The starting design is a 122-residue nanobody for which modelling finds no reliable placement on its target, a DUF3168 domain-containing protein from Bifidobacterium.

Target: MPSTIDPVSLIVSWLTEHPVDRMSVSTTVPADRDPPFTTVRRTGGQLGLLHDTPLLTVRVWHVSEAEAMEAGRRTLDVLRRMSVEHPAVHSLDVLSLYTDRDPDTGRWYAELNLQVGLAPTLPELY

Starting nanobody: QVQLQESGGGLVQPGGSLRLSCSASGSDINLYLMGWYRQALGKQRELVANINRSGYSFYIDSVKGRFTISRDNAKNMVYLQMNSLKPEDTAVYFCNAFEKGRGGSDGIDQYWGQGTQVTVSS

The predicted pose of the binder on its target:
């Protein structure tokens, strides 16, 4: 079966290789780690079919609202380079960037909601 | 369930200014994340700017430095001040509110106004 590119893994790898403020990047909120850190999850495009434009949510967790927004803006700058530099990413559109506070933990985060256009999969020719 | 009504659109020459207003009713906007979006003819609706409940704002690059989003929670109003307008700013402008669920609910509802036309041409 042909393999498909996991957009969450793409974003996690990219942010890990181009870190913002040496933040760790994961798909779940660490249980015993204080901010700052970044989480990535897919929030839309429930299908991973031949090609799609997955919706991704990147949350940049920090100690205050102001620091979360600033780190969020820097994270966006790093992500925008992806559509220029990463061969698997055709486009990256920002749908929103806002800060909020998790009601359960009181932690601040900046939330980036992105529409990512994956490059078409082309068979490798010999 | 908030209801949004935009106003302040119109015809303006390049380099001109307009101030869009978004009047909210049925709920207090201090509960919402607010934004302005625009849709040019034949194009997808795109984010222009958004502002969180604390007044922190974000702008797309093409409007940064020219547009200013603000909110007046006491008057239940959101504004978009648009300066140095260009023909490429021509679009229908929509006010948007995001509602987050209370007490940890993950529902996010969006509410849209009907839009106001901005036309920048000589």
């Amino acid at each position: 079966m042909p393999s498909t590119i996991d957009p969450v893994s793409l974003i996690v790898s990219w942010l890990t290789e181009h870190p913002v403020d040496r933040m760790s990047v994961s798909t779940t909120v660490p249980a015993d780690r204080d901010p700052p850190f970044t989480t990535v999850r897919r929030t839309g495009g429930q299908l991973g079919l031949l090609h799609d434009t997955p919706l991704l949510t990147v949350r940049v967790w920090h100690v205050s609202e102001a620091e979360a927004m600033e780190a969020g803006r820097r994270t966006l700058d790093v992500l925008r380079r992806m559509s220029v530099e990463h061969p698997a990413v055709h486009s990256l559109d920002v749908l929103s960037l806002y800060t909020d506070r998790d009601p359960d933990t009181g932690r601040w985060y900046a939330e980036l909601n992105l529409q990512v256009g994956l490059a078409p999969t082309l068979p490798e020719l010999y | 369930q908030v209801q949004l009504q935009e106003s302040g659109g119109g015809l303006v020459q390049p380099g001109g200014s307009l101030r869009l207003s978004c009047s909210a009713s049925g709920s207090d906007i201090n509960l919402y994340l607010m934004g302005w979006y625009r849709q040019a003819l034949g194009k997808q609706r795109e984010l222009v700017a958004n502002i969180n409940r604390s007044g922190y704002s974000f702008y797309i690059d093409s409007v940064k430095g020219r547009f200013t989003i603000s909110r007046d929670n006491a008057k239940n109003m959101v504004y978009l001040q648009m300066n140095s307008l260009k023909p490429e700013d021509t679009a229908v402008y929509f006010c948007n509110a995001f509602e987050k669920g209370r007490g940890g609910s993950d529902g996010i509802d969006q509410y849209w106004g009907q839009g106001t036309q901005v036309t920048v041409s000589s």

Nothing here has been made or tested; all structures and binding effects are computed. Numbering is sequential along each chain and follows no antibody scheme. Each step makes one substitution in the reference, the best binder so far.

## Step 1: position 33

In CDR1, leucine 33 has no dependable contacts. Would changing it to methionine weaken predicted binding?

Result: No, it improves, and this becomes the reference. Met33 rests against target Tyr98 and Asp100, where its flexible, unbranched chain may fit more easily.

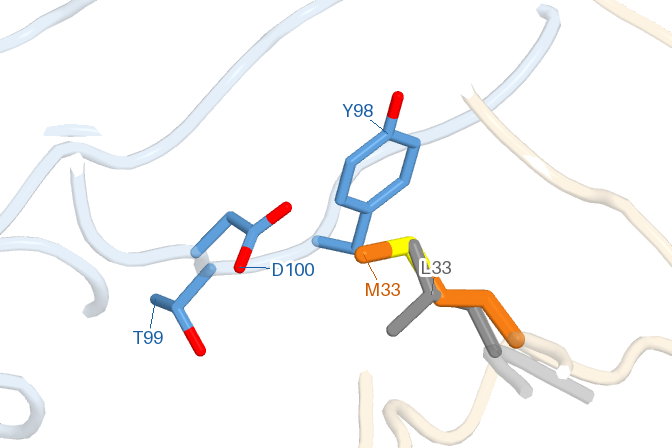
Leucine 33 (gray) to methionine (orange), with target Tyr98, Thr99 and Asp100 (blue). Each close-up shows one of several predicted models, with close polar atoms joined by dashes; the text goes by what most predictions agree on, which may be fewer bonds.

## Step 2: position 98

The binder's Phe98, in CDR3, lies against target Tyr98. Is phenylalanine 98 to leucine predicted to be better, worse or the same?

Result: Far worse, with no reliable placement. Leucine stays hydrophobic but probably cannot replace the ring-to-ring contact.

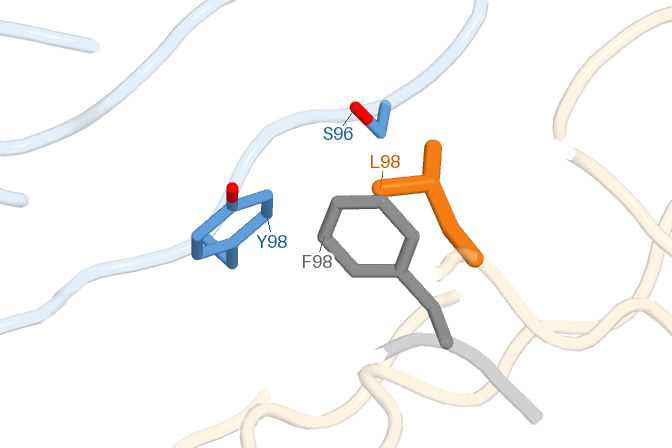
Phenylalanine 98 to leucine, with target Ser96 and Tyr98.

## Step 3: position 56

Tyr56, in CDR2, covers target Glu65 and Ala66. Should tyrosine 56 to glutamine enhance, reduce or preserve predicted affinity?

Result: Reduce it, and the placement becomes uncertain. A long, flexible side chain may settle poorly against this helix.

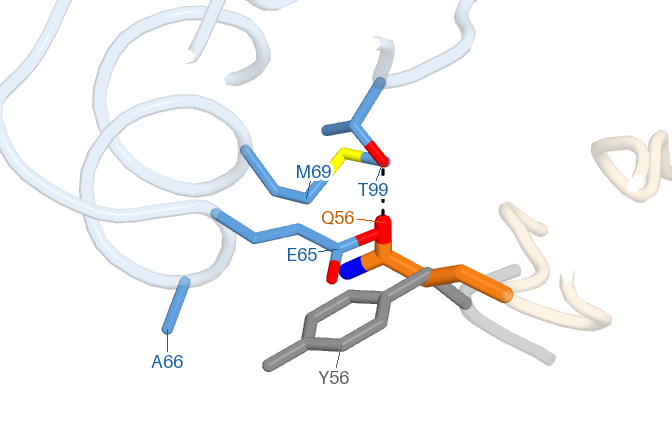
Tyrosine 56 to glutamine, with target Glu65, Ala66 and Met69.

## Step 4: position 54

Ser54, in CDR2, grazes target Glu65. Would serine 54 to glutamate bind less well in the model?

Result: Yes, and no clear binding geometry emerges. Added bulk and repulsion between the carboxylates could both contribute.

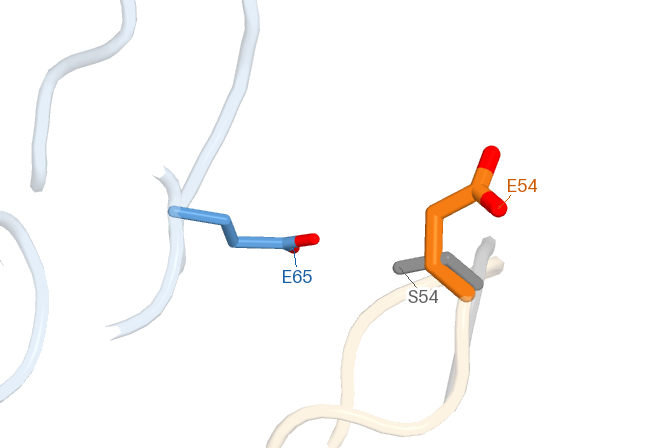
Serine 54 to glutamate, with target Glu65.

## Step 5: position 105

Ser105, in CDR3, just brushes target Arg41. Is serine 105 to tryptophan modelled as better, worse or the same?

Result: Better, and it is carried forward. Trp105 lies on target Leu95, Ser96 and Asn113, its broad ring probably covering strand surface that serine cannot reach. Binder Lys100 also gains a salt bridge to target Asp100, while binder Leu47 leaves target Val94.

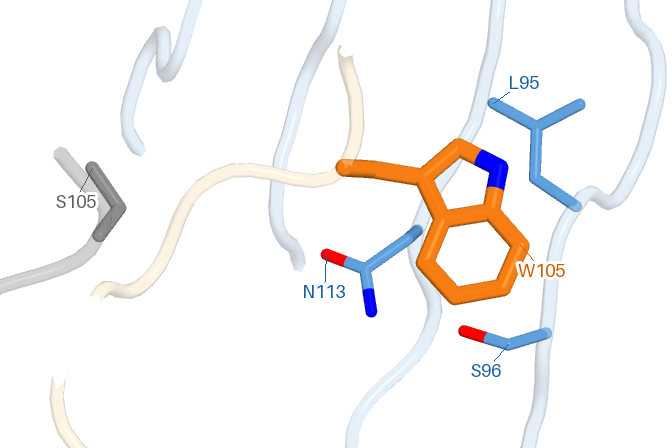
Serine 105 to tryptophan, superimposed, with target Leu95, Ser96 and Asn113.

## Step 6: position 100

Lys100, in CDR3, touches target Asp100 and pairs with its charge. How would you classify the predicted effect of lysine 100 to alanine: enhancing, reducing or neutral?

Result: Strongly reducing, with no dependable placement. Alanine offers neither charge nor reach, and either loss could matter.

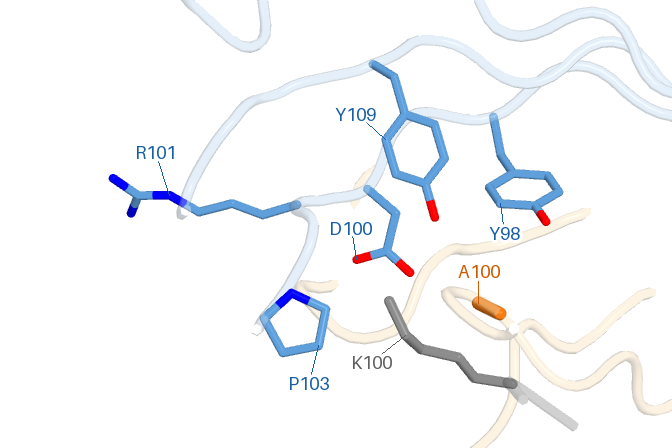
Lysine 100 to alanine, with target Tyr98, Asp100 and Tyr109.

## Step 7: position 54

Ser54 still only skims target Glu65. Would serine 54 to tyrosine lower predicted affinity?

Result: Yes, greatly, and the docking is uncertain. Since a neutral replacement also does poorly, size may matter here more than charge.

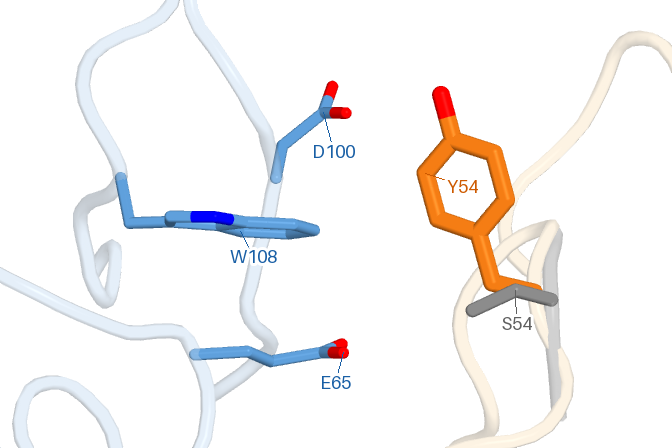
Serine 54 to tyrosine, superimposed, with target Glu65, Asp100 and Trp108.

## Step 8: position 104

Gly104, in CDR3, makes slight contact with target Thr43. Does glycine 104 to leucine come out better, worse or the same in the prediction?

Result: Far worse. The binder shifts, gaining a backbone hydrogen bond between Leu104 and target Arg59, and contact between its Phe98 and target Ser96. However, Trp105 leaves target Leu95, Ser96 and Asn113. Glycine's flexibility may be what lets the neighboring ring lie in place.

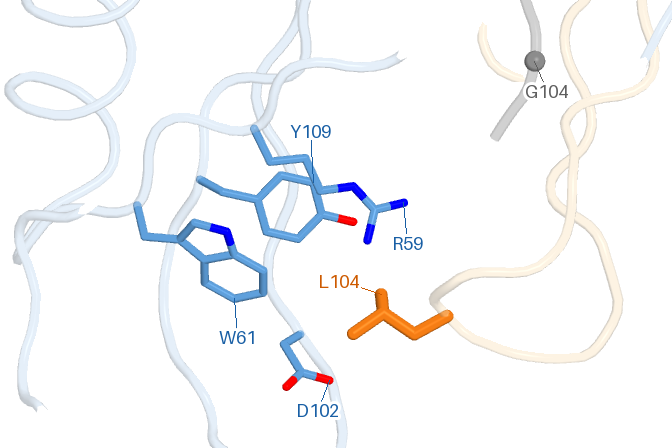
Glycine 104 to leucine, superimposed, with target Arg59, Trp61 and Tyr109.

## Step 9: position 56

Tyr56 now lies across target Glu65, Ala66 and Met69. Is tyrosine 56 to lysine expected to enhance, reduce or preserve affinity?

Result: Reduce it sharply, leaving no settled placement. The nearby glutamate does not guarantee a salt bridge; like glutamine, lysine may be too long and mobile.

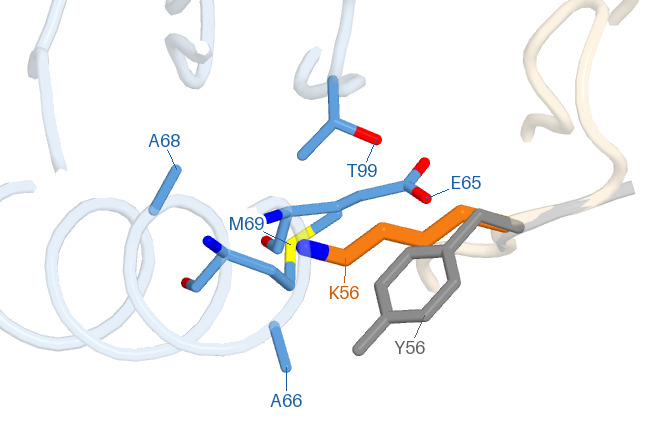
Tyrosine 56 to lysine, superimposed, with target Glu65, Ala66 and Met69.

## Step 10: position 54

Ser54 remains at the fringe of target Glu65. Would serine 54 to asparagine bind less well in the model?

Result: Yes. Asn54 hydrogen-bonds to that glutamate, but binder Asn50 and Trp105 both lose contact with target Ser96. Even modest growth here seems to disturb packing elsewhere.

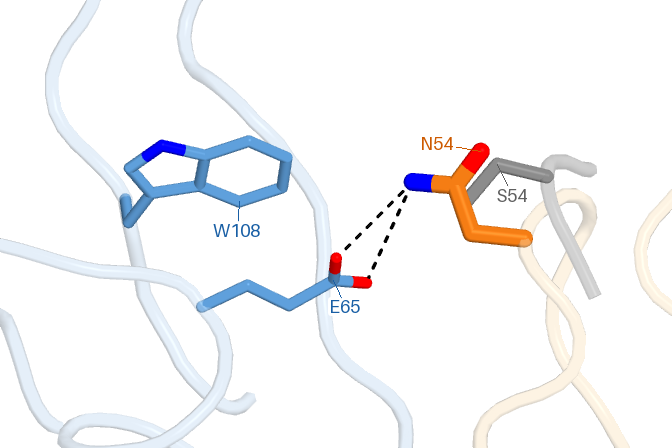
Serine 54 to asparagine, with target Glu65 and Trp108.

## Step 11: position 58

Phe58, in CDR2, nestles against target Met69, Arg73 and Leu97. Is phenylalanine 58 to tryptophan predicted to be better, worse or the same?

Result: Far worse, with no convincing placement. The space between helix and strand may be too tight for a double ring.

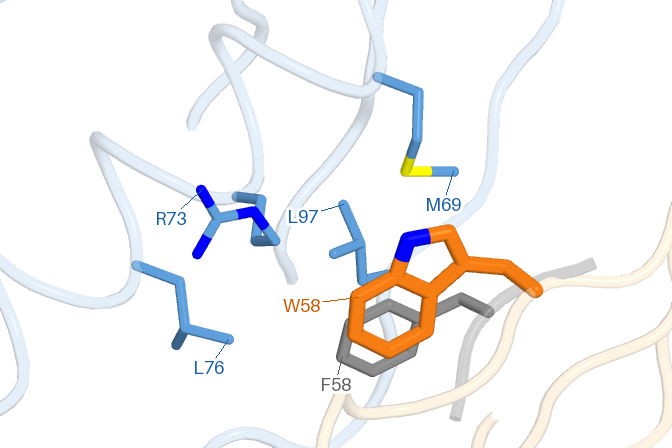
Phenylalanine 58 to tryptophan, with target Met69, Arg73, Leu76 and Leu97.

## Step 12: position 53

Arg53, in CDR2, forms a salt bridge with target Asp100. Is arginine 53 to histidine enhancing, reducing or neutral for computed affinity?

Result: Strongly reducing, and the binder's position is unresolved. Histidine is shorter and mostly uncharged, so it probably cannot sustain the bridge.

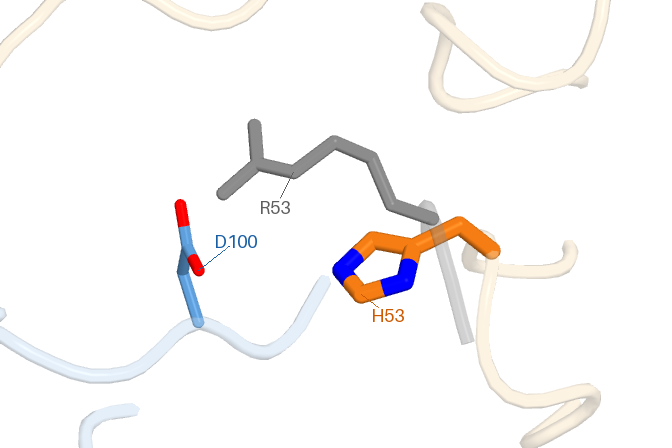
Arginine 53 to histidine, with target Asp100.

## Step 13: position 50

Asn50, in CDR2, sits against target Ser96, Leu97 and Tyr98, hydrogen-bonding to the Leu97 backbone. Would asparagine 50 to phenylalanine weaken predicted binding?

Result: Yes, severely, and no reliable complex emerges. The ring cannot make that bond and probably crowds the strand.

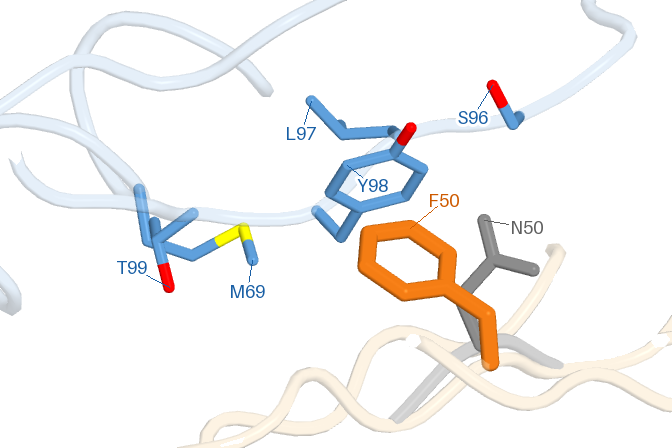
Asparagine 50 to phenylalanine, superimposed, with target Ser96, Leu97 and Tyr98.

## Step 14: position 56

Tyr56 still contacts target Glu65, Ala66 and Met69. Is tyrosine 56 to threonine modelled as better, worse or the same?

Result: Better, making it the new reference. Thr56 touches and hydrogen-bonds to target Glu65, and binder Leu47 regains target Val94. The ring is dispensable: a short, constrained side chain may present its polar group more precisely than glutamine or lysine.

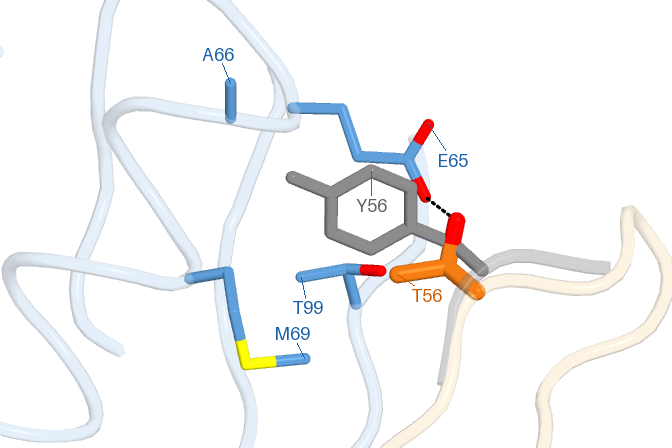
Tyrosine 56 to threonine, with target Glu65, Ala66 and Met69.

## Step 15: position 58

Phe58 now rests on target Arg73, Leu76 and Leu97. Should phenylalanine 58 to aspartate enhance, reduce or preserve predicted affinity?

Result: Reduce it greatly, with the placement left uncertain. Any attraction to the arginine probably cannot repay putting a charge beside two leucines.

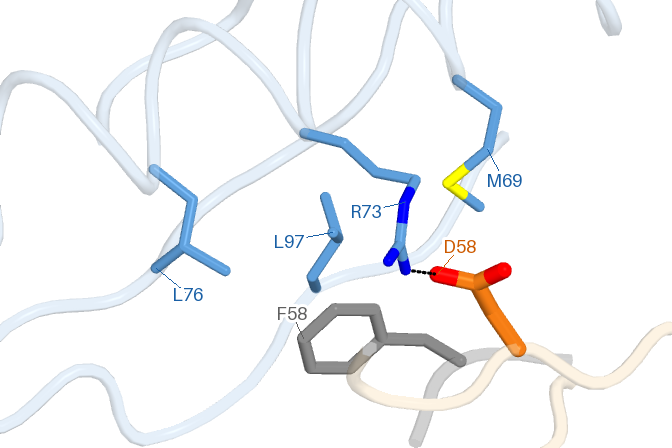
Phenylalanine 58 to aspartate, with target Arg73, Leu76 and Leu97.

## Step 16: position 33

Met33 leans on target Tyr98 and Asp100. Would methionine 33 to tryptophan bind less well in the model?

Result: Yes, far less well, without a dependable docking. Taken with leucine, this suggests that the site prefers a slim, adaptable chain to branching or bulk.

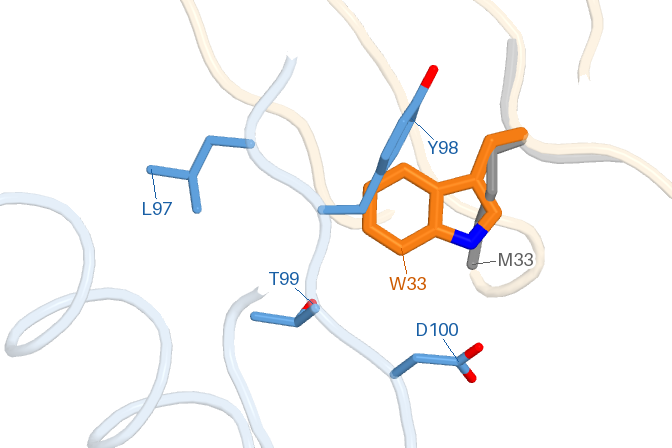
Methionine 33 to tryptophan, superimposed, with target Tyr98 and Asp100.

## Step 17: position 58

Phe58 retains its contacts with target Arg73, Leu76 and Leu97. Is phenylalanine 58 to valine predicted to be better, worse or the same?

Result: Far worse, with no trustworthy placement. Valine is hydrophobic but probably too short. Together with tryptophan and aspartate, it points to a close fit for phenylalanine.

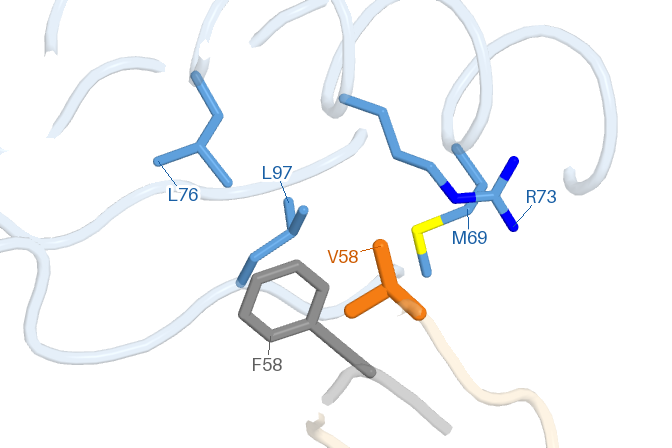
Phenylalanine 58 to valine, with target Arg73, Leu76 and Leu97.

## Step 18: position 96

Asn96, at the base of CDR3, lightly touches target Tyr98. Is asparagine 96 to glycine enhancing, reducing or neutral for predicted affinity?

Result: Strongly reducing. Gly96 makes no lasting target contact. Binder Met33 loses target Asp100, and binder Asn50 loses target Tyr98, although Phe58 gains target Met69 and Asp61 forms a salt bridge with target Arg73. The residue's own contact hardly explains so large a drop; asparagine may help hold the loop's shape.

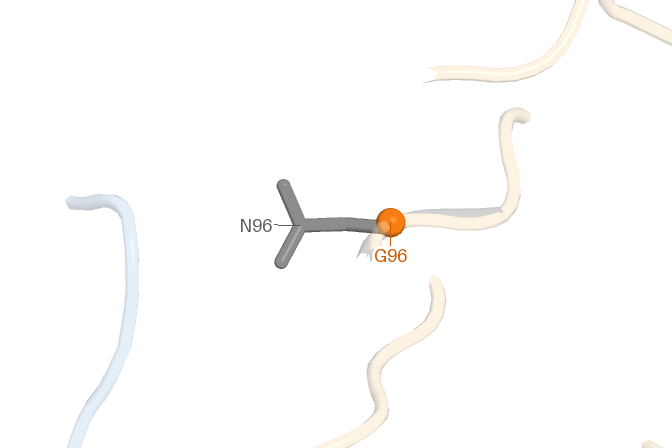
Asparagine 96 to glycine, superimposed, with no target residue close enough to draw.

## What the target wants

The best design comes from step 14 and carries leucine 33 to methionine, tyrosine 56 to threonine and serine 105 to tryptophan. It has a well-defined modelled interface and is predicted to bind far better than the start.

Final nanobody: QVQLQESGGGLVQPGGSLRLSCSASGSDINLYMMGWYRQALGKQRELVANINRSGTSFYIDSVKGRFTISRDNAKNMVYLQMNSLKPEDTAVYFCNAFEKGRGGWDGIDQYWGQGTQVTVSS

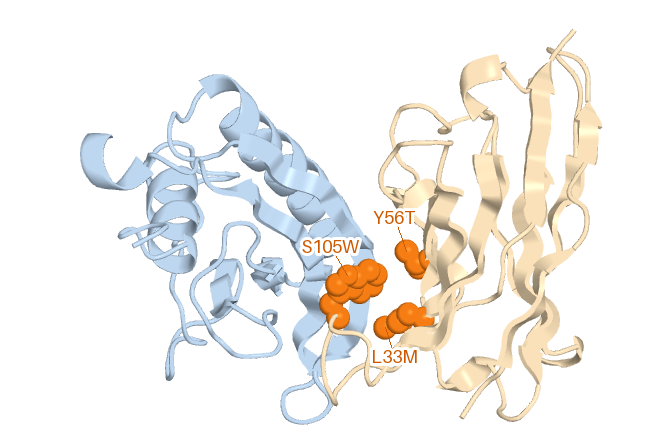
The final complex, with the target pale blue, the binder pale orange and the substituted side chains as orange spheres.

The predictions favor a binder that follows the target strand from Val94 to Asp100. Binder Tyr37, Asn50 and Asn52 hydrogen-bond to its backbone at Leu95, Leu97 and Thr99, respectively, though only Asn50 is varied here. Nonpolar side chains supply the packing: slender Met33 and aromatic Phe98 on target Tyr98, Phe58 among target Arg73, Leu76 and Leu97, and broad Trp105, now on target Leu55, Ser96 and Asn113.

Around this core, the models favor short, polar Thr56 at target Glu65 and long, positive Arg53 at target Asp100. Binder Asp61 pairs with target Arg80. Binder Lys100 ends up hydrogen-bonded to target Tyr109 and near the like charge of target Arg59, so its earlier salt bridge may not be its only value.

The predictions argue against enlarging binder Ser54 or Gly104, placing bulky rings at 33 or 50, using long flexible chains at 56, replacing either interface phenylalanine, or stripping the side chain from Asn96 or Lys100. A new hydrogen bond is not expected to help if it costs established packing.